# Reading a minibinder's interface with RutC

Our starting design was a helical minibinder of 90 residues, set against the aminoacrylate peracid reductase RutC from Pseudomonadota.

Target sequence: MSSAIVRHETPHSMKEAWAREFSEAIEIPAGAKCIVLSGVGALPSNFDAEPHTVAHFGDTRAQTKSVLDQITEILGSKGYTLGDVVAVQAIFVGDPAHNGKPDYEGFSSVYLDYFGSKTQPNLPTRTRSQVVGLVEPGWLVEITVTAAKTA

Starting design: SRRDKEELRRLLREGQREMRKSKNPEIRKVFSRFLGYASYEFFYEEMVEMQREKLSRLFEEDPSDPELKRLMKEILEVVERMRREREEES

Here is the predicted structure of the unmutated complex.
């Protein structure tokens, strides 16, 4: 019986770069500690821009960095690290600067600094979805994570 | 109050401008989060305090940004006044 977190690579990881961006599945053993975060959106970062606009929060790259930095701090305050993350759910709205489509490339360019990098090599499972709107009109992305670790 | 909200916005804009002048990337990163949380006034008190603690250590290690230290103090004073005013109303 396994007592460790087991991360399963995607079937295509040897052939496709995108398939190396997330785990296919993660097994969590009995007795692991788990924490689930509420969704996190970007903090305001441009106080010359009108509140509740994309300009007030930044583009998808800036917003993703804000969100993942916040998640890092929230997890840290509760005894977890990004290496403990087992699930990432990223929810997007269409980006006016990208013809109304989510800026997935902008998200991925930042995401890969936090997951699957030299300094943080662990890959979570990942879901990315588009919705009609987020609770803050200026947000382009909102992310929730689940983390787990063994004692 | 409305006057405190206007003062906070002015300080946040000034903080943003001064932060961009800093040559210390870790100070810029933490100060940016401080401004963002503080823009929600007192509703994120724990997160604001977390950034303040980090900034205090960073400013001690690298004193090259005295204006950011001053602005941090001024912003915290305004947010605290807003918090006390809200408590008195309840």
């Amino acid at each position: 019986m396994s007592s460790a977190i087991v991360r399963h690579e995607t079937p295509h990881s040897m052939k496709e770069a995108w398939a190396r961006e997330f785990s296919e599945a993660i097994e969590i053993p009995a007795g692991a500690k788990c924490i689930v975060l509420s969704g996190v959106g970007a903090l305001p970062s441009n106080f010359d821009a009108e509140p509740h606009t994309v300009a007030h929060f930044g583009d998808t790259r800036a917003q993703t960095k804000s969100v993942l930095d916040q998640i890092t701090e929230i997890l840290g305050s509760k005894g977890y690290t990004l290496g403990d993350v087992v699930a990432v759910q990223a929810i997007f709205v269409g980006d006016p600067a990208h013809n109304g489509k989510p800026d997935y490339e902008g998200f991925s360019s930042v995401y890969l600094d936090y997951f699957g990098s030299k300094t943080q090599p662990n890959l979570p499972t990942r879901t990315r979805s588009q919705v009609v709107g987020l609770v803050e009109p200026g947000w382009l992305v909102e992310i929730t994570v689940t983390a787990a670790k063994t004692a | 109050s409305r006057r405190d909200k206007e003062e906070l916005r002015r300080l946040l804009r000034e903080g943003q401008r001064e932060m961009r002048k800093s040559k210390n990337p870790e100070i810029r990163k933490v100060f940016s989060r401080f401004l963002g949380y503080a823009s929600y006034e007192f509703f994120y008190e724990e997160m604001v305090e977390m950034q303040r603690e980090k900034l205090s250590r960073l400013f001690e290690e690298d004193p090259s940004d005295p204006e950011l230290k001053r602005l941090m103090k001024e912003i915290l004073e305004v947010v605290e006044r807003m918090r006390r005013e809200r408590e008195e109303e309840s």

The binder's first two helices gathered around a target loop. Binder L12, R13, Q16, L35 and S39 surrounded target F47, while Y37 and Y40 rested on target L43 and P44. Nearby, binder R33, M50, Q51 and K54 converged on E73, in a target helix.

All structures and binding changes here were computed by a predictive model, and none was measured. Each candidate was built on the baseline, meaning the best design up to that point. Substitutions always belong to the binder, and the residues they contact belong to the target.

## Between the target's loop and helix

We began with L12R, R13A, R33H and M50Q. L12 and R13 had lain against F47, R33 had formed a salt bridge with E73, and M50 had leaned on that same glutamate. The resulting interface was predicted to be far less stable. The model could not place the binder reliably, perhaps because both contact patches were disturbed together.

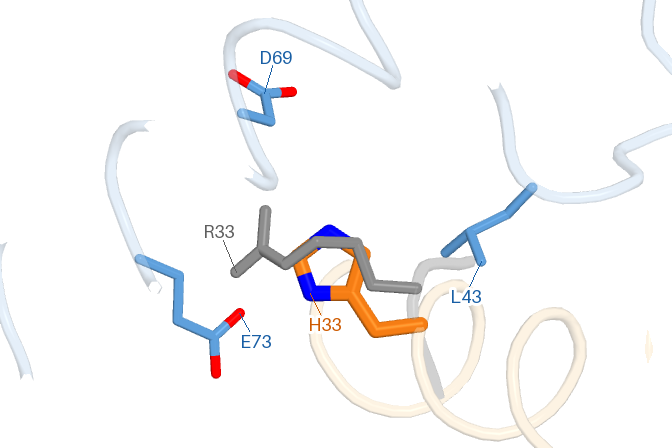
R33H near target L43, D69 and E73, with the old side chain gray, the new one orange and target residues blue. Only one of the repeated predictions is pictured each time, with dashes for its possible hydrogen bonds; only those that persist from model to model count as bonds in the text.

Next came L12F, R13D, K29R and Y40A. The first two positions had flanked F47, K29 had grazed D69, and Y40 had covered P44. With these substitutions, binding would probably be severely compromised. Again no dependable pose emerged. An aspartate beside the target's acidic D48 may have been repelled, and alanine offered little cover for P44.

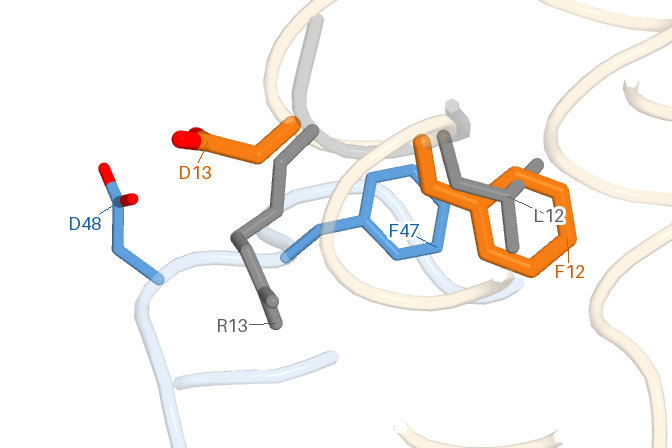
R13D and L12F beside target F47 and D48.

We then considered R33L, L35M, M47K and K54R. R33 and K54 had both paired with E73, L35 had touched F47, and binder M47 had brushed E73 and I74. Binding was expected to increase, and this candidate became the baseline.

L33 and K29 now packed against D69, M35 kept the F47 contact, and R13 gained a salt bridge to D48. Both bridges to E73 disappeared. Better packing may have outweighed their loss, though no single substitution could be credited.

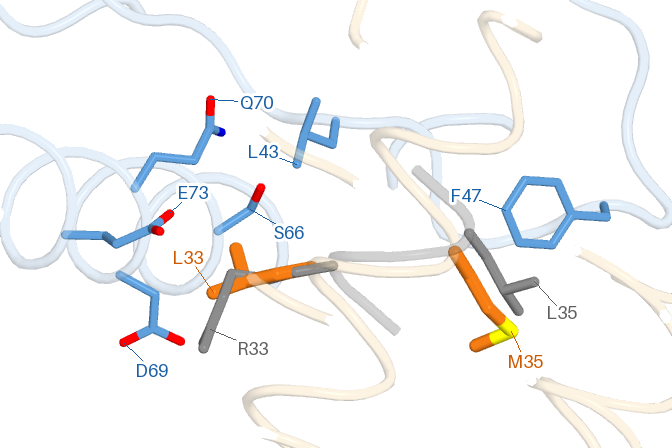
R33L and L35M with target L43, F47, S66, D69, Q70 and E73.

## The first helix and the loop's edge

Let's talk about R9G, R13Y, Y40L and Q51L. R9 had skimmed the loop around F47, R13 had bonded to the F47 backbone and D48, Y40 had covered P44, and Q51 had just reached E73. The set was predicted to hurt binding. Y13 merely rested on D48, G9 and L51 made no steady contact, and Q16 lost its hydrogen bond to D48. L40 still met P44, and R54 gained a bridge to E73, but the weakened hold on the loop may have mattered more.

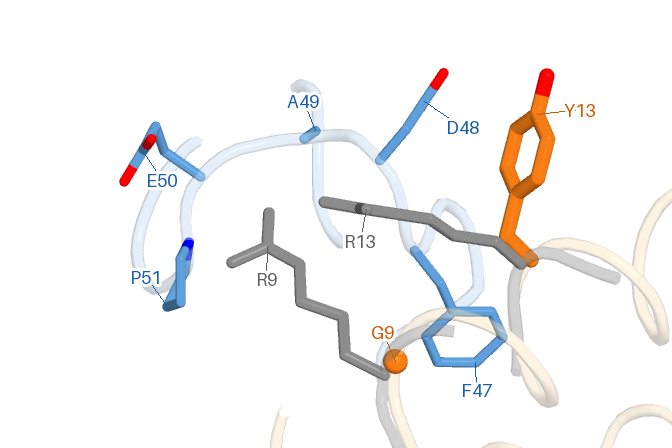
R13Y and R9G along target residues F47 to P51.

Another candidate carried R9Y, V30T, R54K and P63G. R9 had only skimmed the loop and R54 had hardly reached E73, while V30 and P63 had no steady target contact. In the model this complex appeared more stable, so it became the baseline.

Y9 packed against F47 and H56, and the restored K54 bridged to E73. T30 and G63 stayed off the interface. An aromatic ring between two target rings plausibly helped, even as R13 gave up its salt bridge and backbone hydrogen bond, but its effect was not isolated.

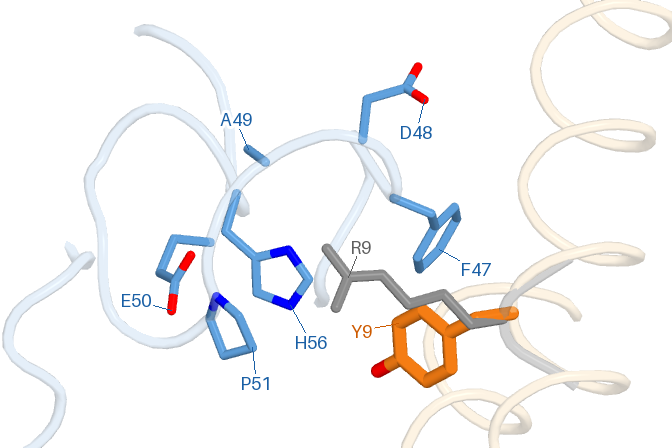
R9Y with target F47, D48, A49, E50, P51 and H56.

## The second helix and its neighbors

Of D4N, R20K, Y37R and E88A, only Y37R replaced a contacting residue, one that had rested on L43. The short version was likely worse binding. R37 kept L43 and bridged to E73, and Q51 gained a hydrogen bond there, but K54 lost its own bridge. The arginine may simply have displaced the lysine while giving up an aromatic surface.

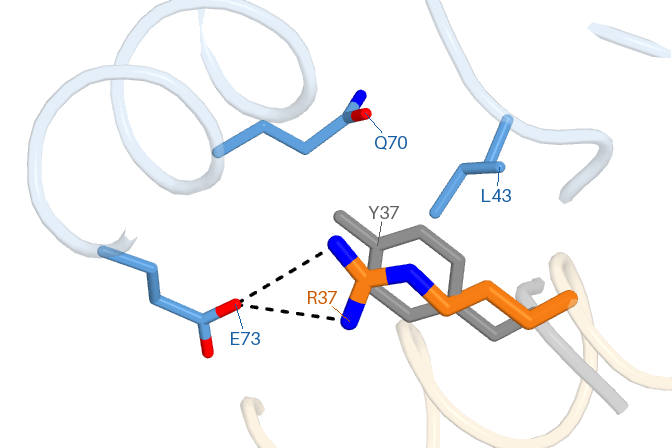
Y37R near target L43, Q70 and E73.

L12F, K29R, G36R and Y37F changed residues that had met F47, D69, the edge of the loop and L43, respectively. The predicted interface was much less stable, with no trustworthy pose. G36 had sat close to L43, P44 and F47, so there may have been no room for arginine.

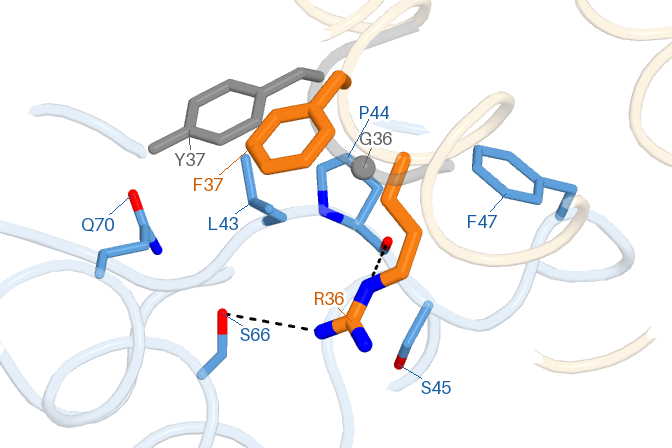
G36R and Y37F with target L43, P44, S45, F47, S66 and Q70.

We moved to L12V, L33N, S39N and K54E. L12 and S39 had contacted F47, L33 had contacted D69, and K54 had paired with E73. Binding would probably suffer badly, and the model found no convincing placement. Turning an attraction to E73 into a likely repulsion was one possible cause.

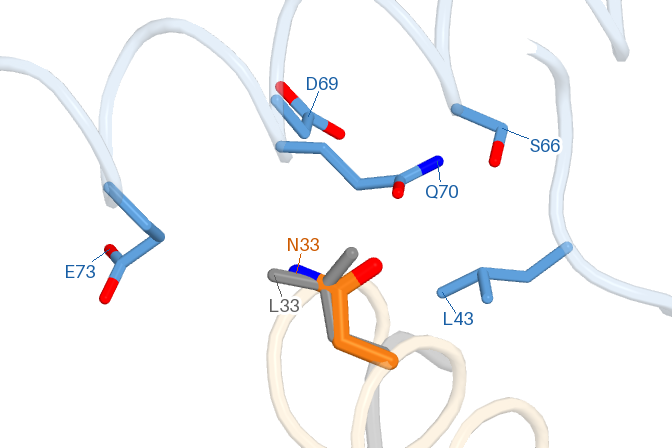
L33N, laid onto the baseline's pose, near target L43, S66, D69, Q70 and E73.

L12F, K29Y, K47H and K54R replaced side chains that had packed on F47, packed on D69, grazed I74 and bridged to E73, respectively. Binding was expected to fall sharply. Yet F12, H47 and R54 kept those contacts, and Y29 hydrogen-bonded to D69. L33 did leave D69, but the contacts hardly explained so large a drop.

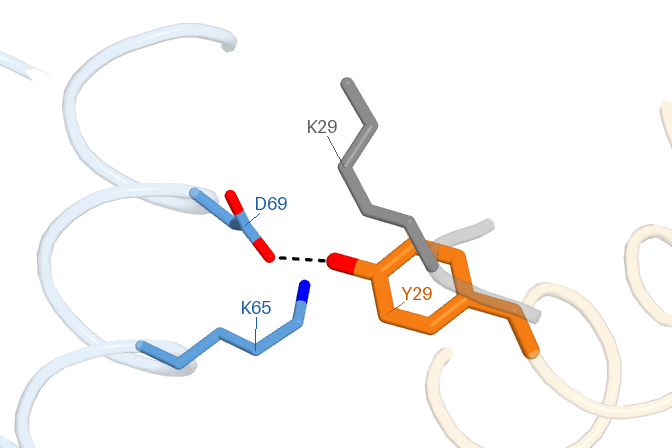
K29Y beside target K65 and D69.

## The cradle around target F47

Now take R13G, Q16L, K29I and G36R. Q16 had hydrogen-bonded to N46 and the F47 backbone, R13 had lain across F47 and D48, K29 had met D69, and G36 had skirted the loop. These were predicted to hurt binding greatly, and no reliable pose remained. Leucine could not supply glutamine's hydrogen bonds, and crowding at position 36 may have added to the cost.

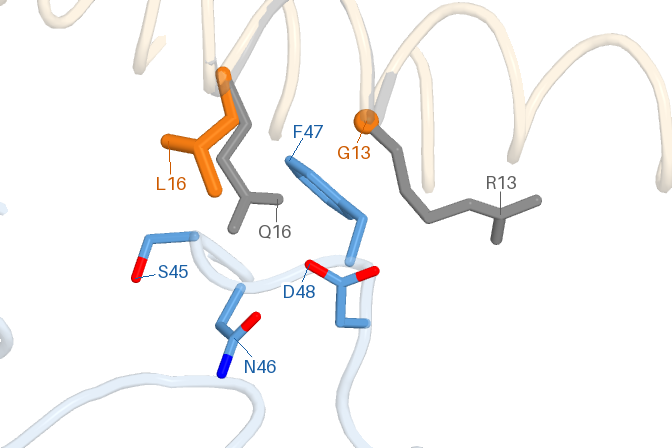
Q16L and R13G, laid onto the baseline's pose, with target S45, N46, F47 and D48.

Another candidate combined R13F, L33R, Y37I and S39Y. R13 and S39 had bordered F47, L33 had touched D69, and Y37 had touched L43. The modelled complex appeared far less stable, and its arrangement was uncertain. A tyrosine in place of the small serine may have crowded F47.

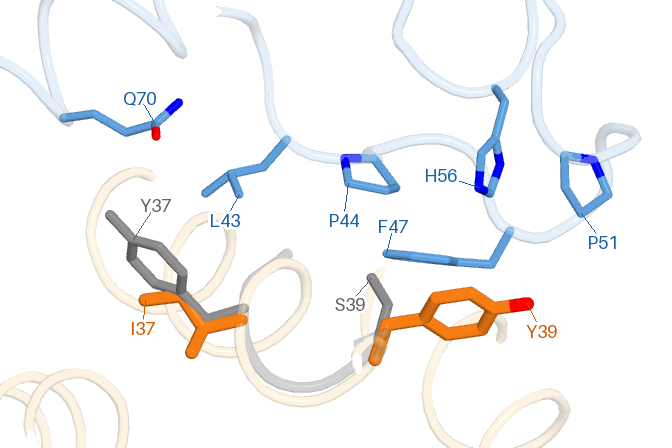
S39Y and Y37I, laid onto the baseline's pose, with target L43, P44, F47, P51, H56 and Q70.

Then came L12M, Q16P, K29V and S39I, covering three neighbors of F47 and one of D69. The forecast was much worse binding. M12, V29 and I39 retained their partners, but P16 only brushed S45. Proline removed the hydrogen bonds to the loop and may also have distorted the binder's first helix.

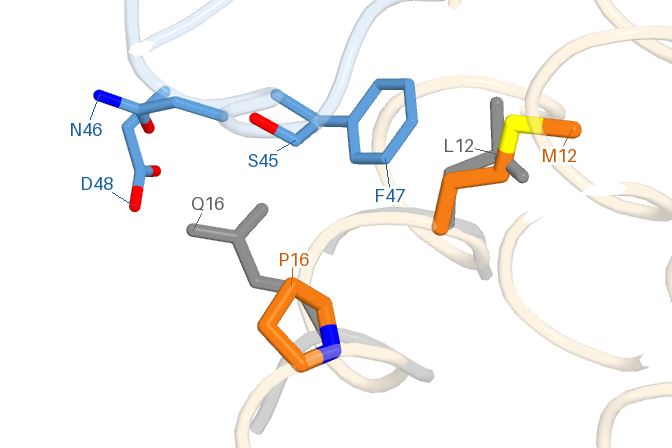
Q16P and L12M with target S45, N46, F47 and D48.

R13V, Q16D, G36L and Y37L all fell opposite the loop, where the old residues had met L43, P44, N46, F47 and D48. The interface was predicted to be far less stable, and no pose was credible. Aspartate's shorter reach, its charge near D48 and added bulk at position 36 could each have contributed.

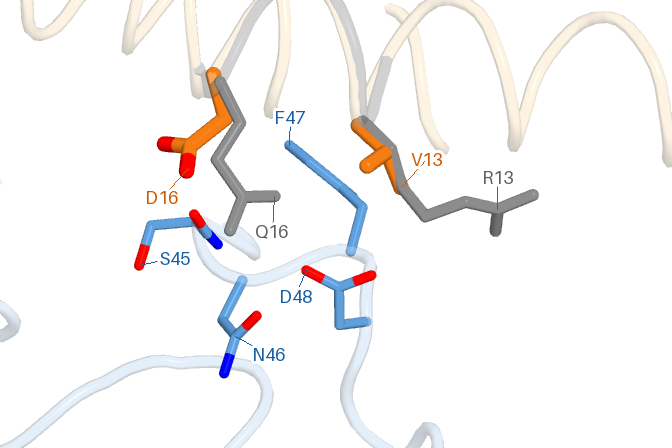
Q16D and R13V, laid onto the baseline's pose, with target S45, N46, F47 and D48.

## Across both contact patches

We turned to Y9R, Q16K, L33W and M50I. Y9 had met F47 and H56, Q16 had bonded to N46 and F47, L33 had touched D69, and M50 had grazed S77. Binding would probably be heavily compromised. W33 spread across L43, D69, Q70 and E73, while K29 left D69. R9 shifted to A49, E50 and P51, and K16 to S45. The new contacts apparently could not replace two grips on F47.

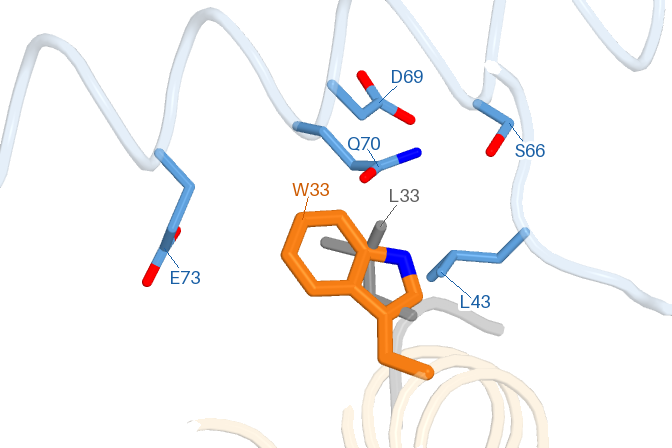
L33W with target L43, S66, D69, Q70 and E73.

L12Q, Q16N, K29E and Y37W altered two neighbors of F47, along with contacts to D69 and L43. Binding was expected to decrease steeply. The binder shifted, with N16 bonding to D48, W37 reaching Q70, and E29 left brushing K65. Y9 and R13 lost F47, and L33 lost D69. The shorter amide and an acid near D69 may both have unsettled the fit.

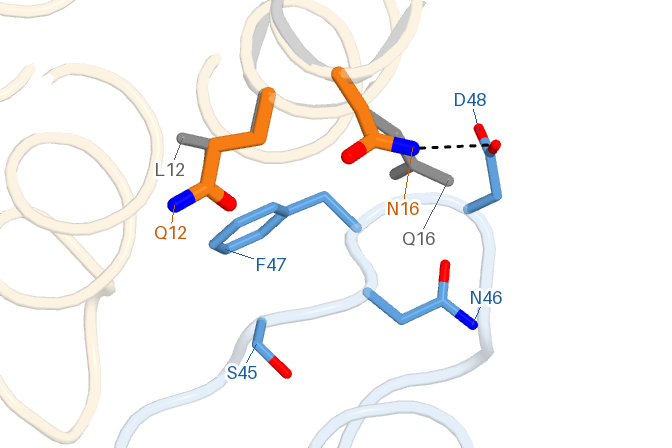
Q16N and L12Q with target S45, N46, F47 and D48, the old binder laid onto the new pose.

Y9R, L33R, M35L and K47M restored starting residues at positions that had touched F47 and H56, D69, F47, and I74, respectively. This was predicted to hurt binding greatly. R33 regained its bridge to E73, L35 kept F47, and R9 bonded to the loop backbone. However, Y9's ring packing and both D69 contacts vanished, suggesting that these polar gains were a poor exchange.

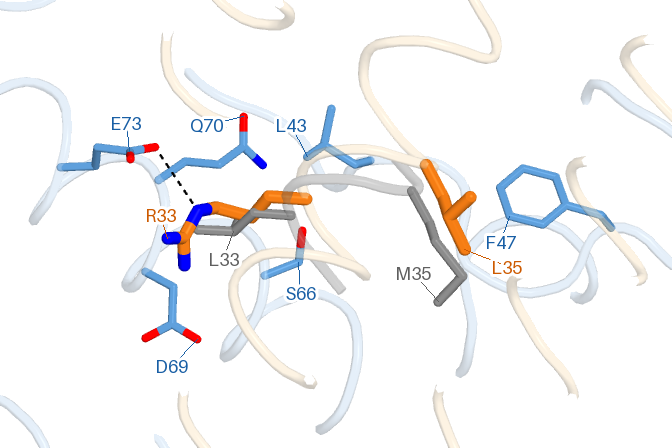
L33R and M35L with target L43, F47, S66, D69, Q70 and E73.

## What the target asked for

The best design overall carried R9Y, V30T, R33L, L35M, M47K and P63G, with position 54 back at lysine. It was predicted to bind better than the start, through a confidently modelled interface.

Final design: SRRDKEELYRLLREGQREMRKSKNPEIRKTFSLFMGYASYEFFYEEKVEMQREKLSRLFEEDGSDPELKRLMKEILEVVERMRREREEES

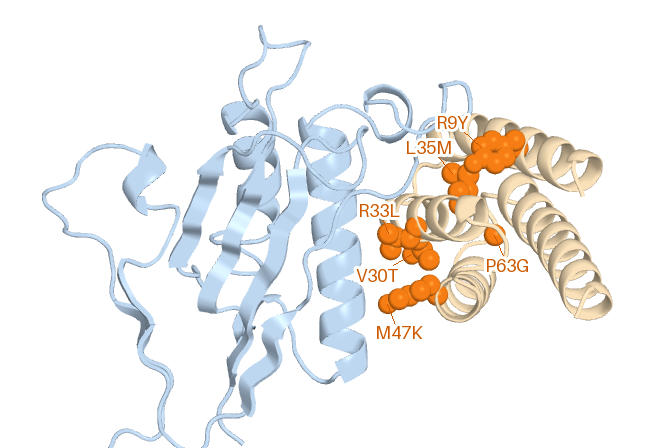
The final complex, with the target pale blue, the binder pale orange and side chains that differ from the start as orange spheres.

Since substitutions always came in groups, the preferences at single positions remained inferences. Above all, the predictions favored enclosing target F47. On the binder, that meant an aromatic Y9, hydrophobic L12 and M35, the long side chain of R13, and a small S39. They also favored Q16, whose amide reached target N46 and the F47 backbone.

Around that core, the predictions favored binder tyrosines at 37 and 40 over target L43 and P44, binder K29 and L33 against target D69, and a positive side chain at 54 for target E73. They argued against bulk at binder G36 or S39, acids facing the target's acidic residues, replacing L12 or Q16, and trading packing around F47 and D69 for extra salt bridges.